# Reading a minibinder's interface with an Arthrobacter DUF4398 protein

The starting design was a helical minibinder of 92 residues that laid its third helix across the helices of its target, a DUF4398 domain-containing protein from Arthrobacter. Every structure and outcome described here was computed, and none was tested in the lab.

Target: MSRLRMVSVAAVLLAGTALTGCESAGLEPGTAEELQGEVSAVTEAASAGRYQEALQDLDDLTVRLETATRQGEVSANRGQRIGEAIDAVRLSLETEISLQK

Starting binder: SKKTAKELKEEIEEVIEEIEDGNFDLIEELEELLDEYLDAADEENSFDKIEIRLKIHKALMKVRRELGEDDEAVKKAMEKSHKRLFKSIKEQ

Backbone model:
């Protein structure tokens, strides 16, 4: 079994952030585009093994999601699903950080 | 007939669970589903894209842990993926 083929395919799946298609000219820019940018920051840091930085970026994402949900820019249901996904990633990052020590 | 973004999201989520259960051969299928999803998705799917990306990221962290981060080939594949991600952002 070649681990090289498995790793190469997995690494490629991190692409695709530029396709959100958010246009904005005002003070309420695409909330989804802003959140997508935060996801890209988390993904980039974690892929480079900078797990503490990725965790900080994930905290920023969490705060922006909570604000967007309170302001009605994201439905409560979507906010909950994204929040659950964030929590799962946070656990993974905390695990990686713990194992580094 | 073509699958809707909603149908593709459900398939992606099922494949992610299988990958997390250890069926790493499905990573290529996930890549193909993701490409198809991104073609089908529009502005109203923007928040679903966020959710999907986070789930994929979690799964890939598990794959990397199970395949070993110390492997030099794994390190080089991750570096290549980073460059490809940057290129994909420029394709507009």

Near the beginning of helix 3, the binder's F47, I50 and L54 covered a largely hydrophobic surface. Beside them, D48 and E51 formed salt bridges with target R81, while R53 hydrogen-bonded to target Q36 and S40. Farther along, the binder's H57, K58, M61, R64 and R65 continued the interface, ending at target E96 and L99. Each candidate was made from, and compared with, the best design so far, which I call the parent.

## The middle of helix 3

The first candidate carried R53Q, and the target was predicted to be bound far worse than by the parent. The arginine had hydrogen-bonded to the backbone and side chain of target Q36 and to S40, while resting against V39. With glutamine, the binder could not be placed reliably. Glutamine also donates hydrogen bonds, but it is shorter and uncharged, and probably could not span the same partners.

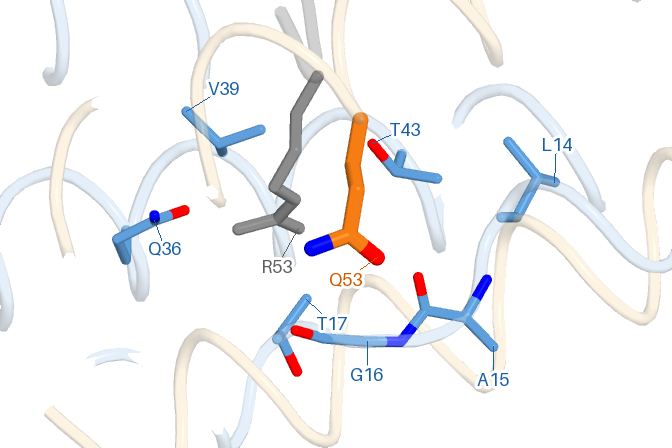
R53Q laid onto the parent's pose, with the old side chain in gray, the new one in orange and target residues, including Q36, V39 and T43, in blue. Only one of the repeated predictions is pictured each time, with dashes for its possible hydrogen bonds; the text follows the consensus of the predictions, so the two can differ.

Against the same parent, L54H was predicted to leave a much poorer binder. L54 had nestled among target V39, L61, A85 and V89, and the candidate had no dependable docked position. Those side chains offer no hydrogen-bond partners, so burying a polar imidazole among them was likely costly.

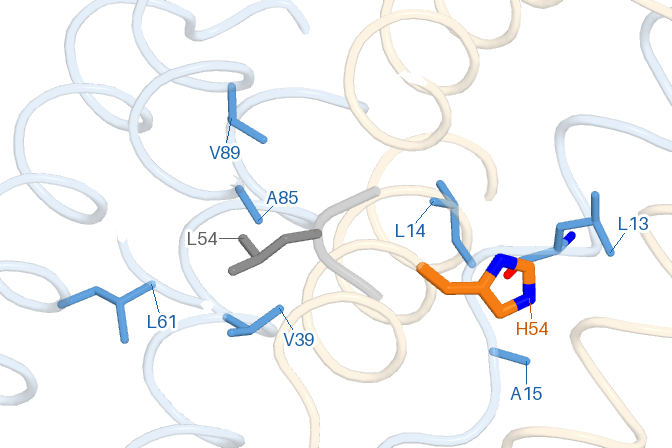
L54H laid onto the parent's pose, near target V39, L61, A85 and V89.

For L54W, binding was expected to fall steeply. Again, no trustworthy complex emerged. Tryptophan supplies plenty of hydrophobic surface, but its rigid double ring was presumably too large for the space leucine had occupied between target V39, A85 and V89.

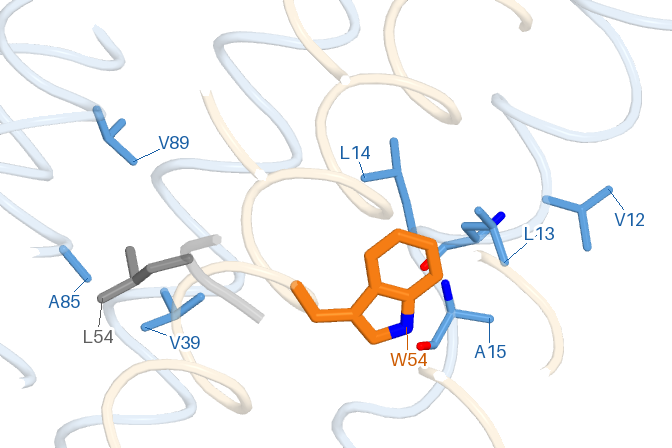
L54W laid onto the parent's pose, near target V39, A85 and V89.

Following L54M, predicted binding was far weaker than the parent's, and the binder's placement was uncertain. Methionine is nonpolar and close to leucine in volume, so polarity and bulk could not account for all three results. My inference was that this hollow in the target suited leucine's compact, branched shape in particular.

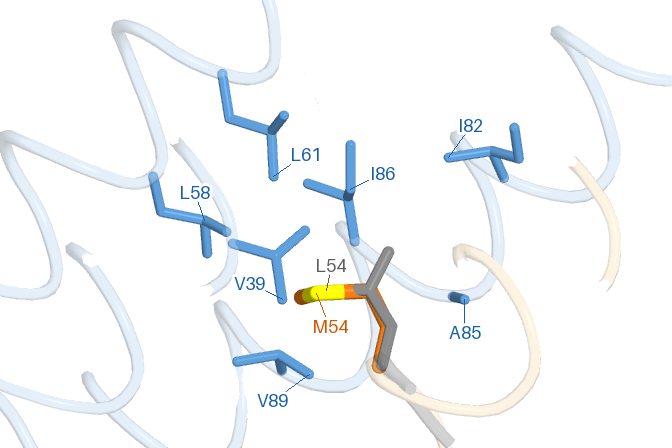
L54M among target V39, L58, L61, I82, A85, I86 and V89.

One turn along the helix, K58M gave a poorer binder than the parent in the prediction. Methionine lay against target A88, as lysine had, while the binder shifted and its R65 picked up a contact with target T95. These contacts did not explain the decline, but making position 58 nonpolar was evidently not enough to help.

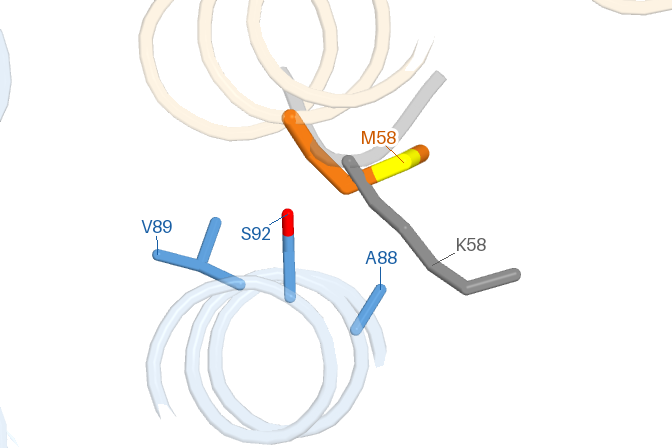
K58M beside target A88, V89 and S92.

## The ends of helix 3 and the supporting helices

With V74A, in helix 4, binding was expected to drop. Neither valine nor alanine at this binder position touched the target consistently, yet the binder adopted a different pose. Removing two methyl groups may have altered the packing between its own helices, though the contacts gave no direct explanation.

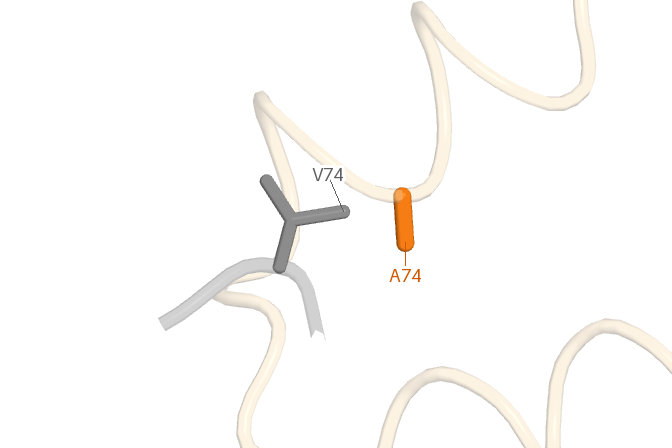
V74A with the parent laid onto the new pose and no target residue close enough to be drawn.

After F47T, the target was predicted to be held far less well than by the parent. The phenyl ring had gathered target T31, A32, L35, V74, R78 and I82 around it, joining stretches that are distant in sequence. The threonine candidate found no reliable seat. A small, partly polar side chain probably left most of that site unfilled, which suggested that F47 anchored this end of the helix.

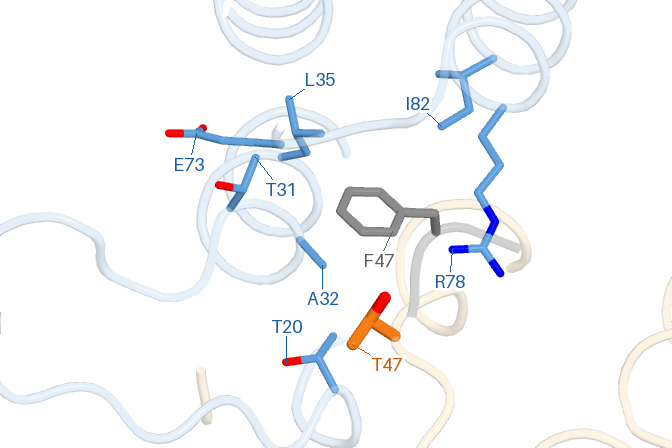
F47T laid onto the parent's pose, near target T31, A32, L35, R78 and I82.

L38Q, in helix 2, was predicted to make a much poorer binder than the parent. L38 had made no lasting contact with the target, but the substitution left the whole complex uncertain. The likely cause was indirect: leucines often hold helical bundles together, and a polar amide may have loosened the support for helix 3.

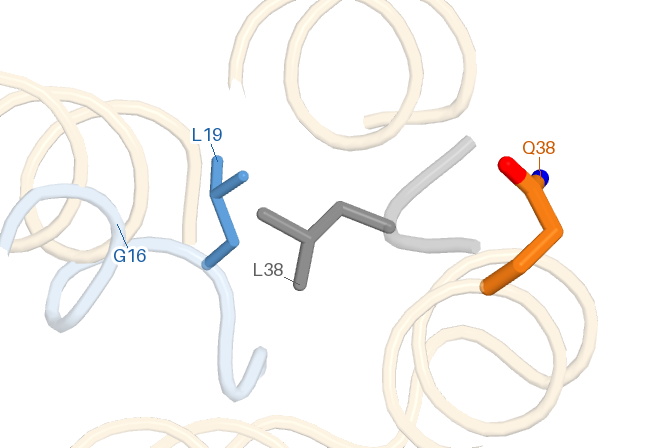
L38Q laid onto the parent's pose, with target G16 and L19.

For E31K, also in helix 2, modelled binding fell. Neither residue engaged the target steadily, but the binder shifted. Its R53 lost the hydrogen bond to the side chain of target Q36, and its M61 gained a contact with target E96. The charge reversal seemed to act from a distance, by changing how the binding face was seated.

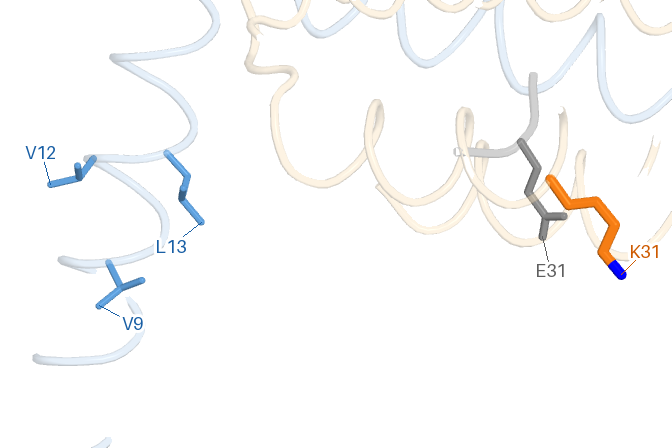
E31K with target V9, V12 and L13.

Following R65D, at the far end of helix 3, the target was expected to be bound less well than by the parent. Arginine had formed a salt bridge with target E96 and leaned on L99. Aspartate did neither, and put a negative charge near E96. Binder M61 gained a contact with that glutamate, but R53 lost a hydrogen bond to target Q36, and R64 lost one to the backbone of target S47. Trading attraction for repulsion was the simplest explanation.

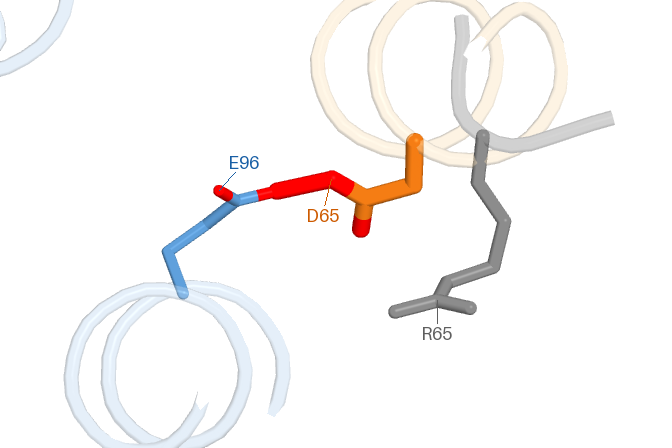
R65D beside target E96, with the parent laid onto the new pose.

Back in helix 2, L34D was predicted to leave the binder far poorer than its parent. Like L38, L34 had no steady partner on the target, and its replacement gave no credible docking. Aspartate is costly to bury and forms helices poorly, so I suspected damage to the binder's own fold. The starting design therefore remained the parent.

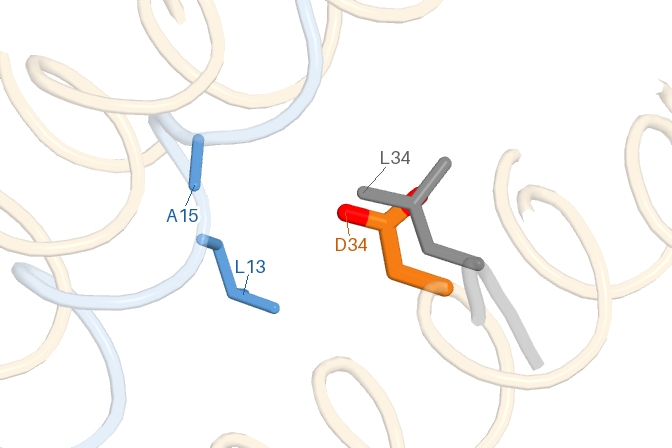
L34D laid onto the parent's pose, with target L13 and A15.

## Along the binding face of helix 3 and its edges

For K58A, binding was expected to rise sharply. Lysine had touched target A88, whereas alanine met both A88 and V89. The binder shifted, bringing its R53 against target S40 and its M61 against target A46 and Y51. Methionine had also removed the charge here without helping, so small size looked like the deciding property: a methyl group probably let the helix settle closer than either long side chain allowed. K58A was carried forward, and this candidate became the parent.

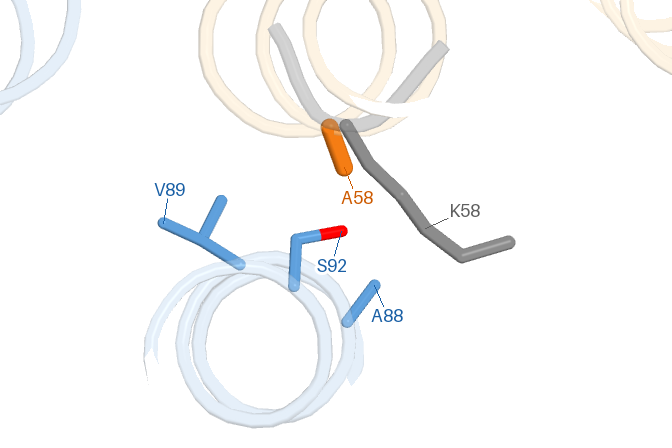
K58A beside target A88, V89 and S92.

With R65T added, the target was predicted to be bound far worse than by the new parent. Arginine had lain along target T95 and L99 and formed a salt bridge with E96. Threonine touched E96 and hydrogen-bonded to it, but gave up the rest, and binder I89 lost its contact with target E33. Taken with R65D, this suggested that avoiding repulsion was insufficient, and that the position benefited from arginine's reach and positive charge.

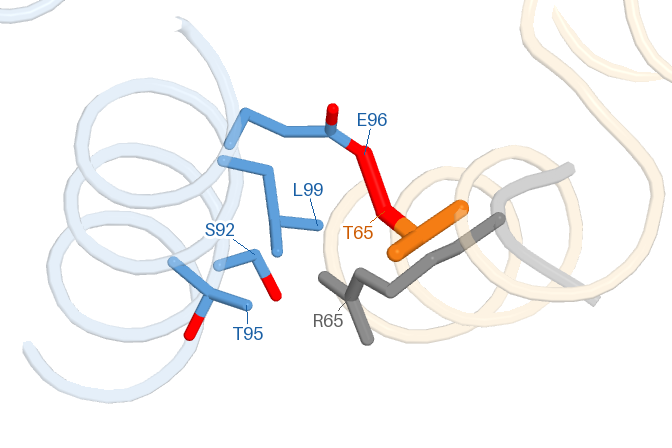
R65T with target S92, T95, E96 and L99.

Relative to the parent, S46D yielded a poorer predicted binder. Serine had only grazed target A32. Aspartate pressed against it, while the contact between binder I89 and target E33 disappeared. An alanine methyl group cannot compensate a carboxylate for the water it sheds, so the closer contact may have been a liability.

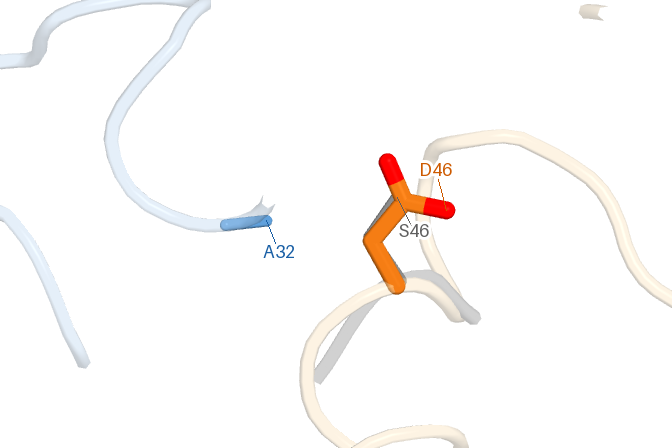
S46D beside target A32.

For K55L, computed binding declined. Leucine rested on target A85 just as lysine had, and binder I89 again parted from target E33. The more hydrophobic side chain gained no new partner, and the local contacts offered no clear reason for the loss.

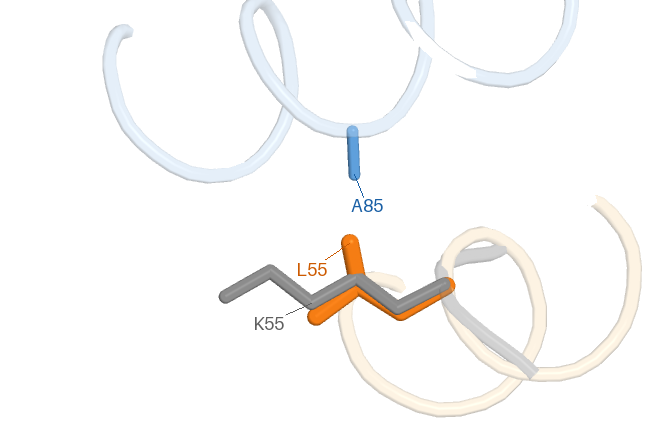
K55L beside target A85.

Following E51K, the binder's predicted hold on the target was far weaker than the parent's. E51 had lain against target R81 in the parent, and had also formed a salt bridge with it in the starting design. With lysine, no convincing complex formed. Repulsion was the likely cause, since the substitution put a positive charge directly beside that arginine. None of these substitutions joined K58A in the parent.

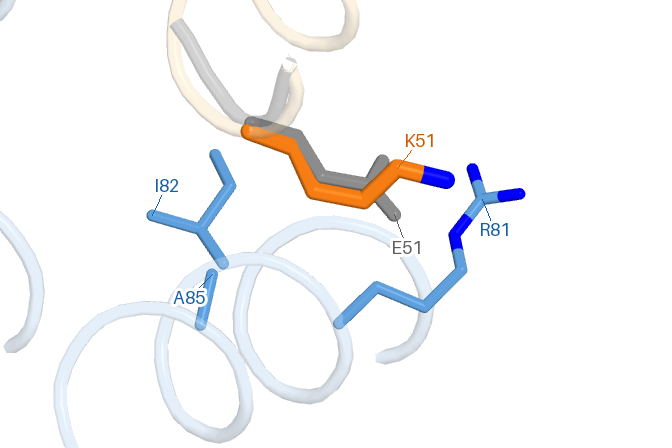
E51K with target R81, I82 and A85.

## The helix 4 flank

Against the parent, L85F was predicted to make a much better binder, and it was kept. Phenylalanine only brushed target Q36, as leucine had. Elsewhere on helix 4, binder M78 gained a contact with target S47, while binder H82 lost its contact with target S40 and its hydrogen bond to T43. These changes did not readily explain so large a gain. The bigger ring may have adjusted how helix 4 sat against the rest of the binder.

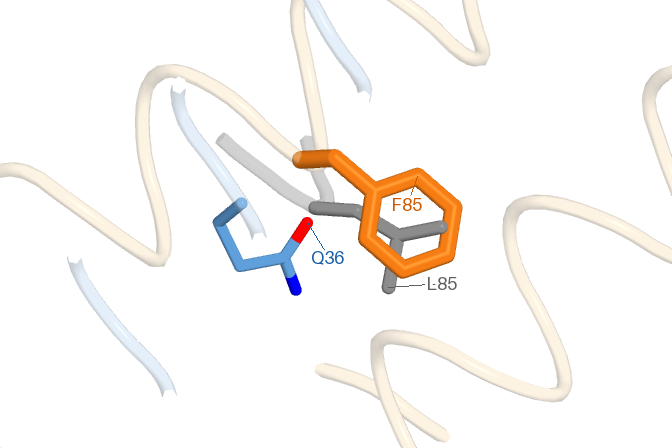
L85F beside target Q36.

## The whole interface

The best design overall combined K58A and L85F. It was predicted to bind far better than the starting design, and its interface was modelled with confidence.

Final binder: SKKTAKELKEEIEEVIEEIEDGNFDLIEELEELLDEYLDAADEENSFDKIEIRLKIHAALMKVRRELGEDDEAVKKAMEKSHKRFFKSIKEQ

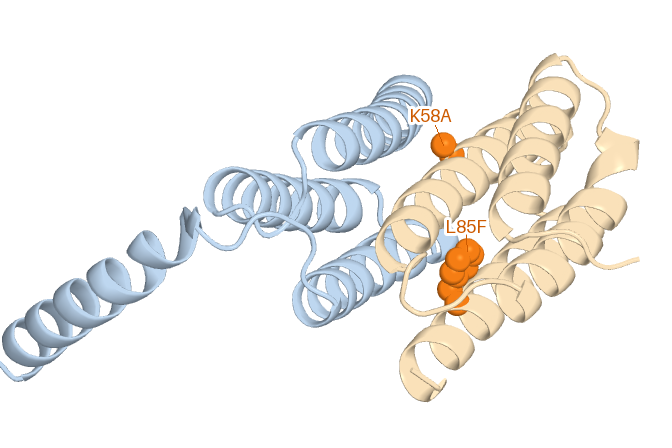
The whole final complex, with the target in pale blue, the binder in pale orange and the K58A and L85F side chains as orange spheres.

The predictions favored a binder whose third helix carried closely fitted hydrophobic residues: phenylalanine at 47 against target L35, V74 and I82, and leucine at 54 among target V39, L61, A85 and V89. Even methionine was a poor substitute at 54. Position 58, facing target A88 and V89, did best with a small side chain, and position 85 on helix 4 did better with phenylalanine than with leucine. The binder's D48, I50, H57, M61 and R64 also contributed contacts, but were never varied.

Around that core, the predictions favored long polar side chains matched to the target: arginine at 53 for target Q36 and S40, glutamate at 51 beside target R81, and arginine at 65 for target E96 and L99. They disfavored shortening either arginine, placing like charges beside target R81 or E96, pressing aspartate against target A32, and putting leucine at binder position 55. They also favored leaving the binder's E31, L34, L38 and V74 as they were, even though none made steady contact with the target.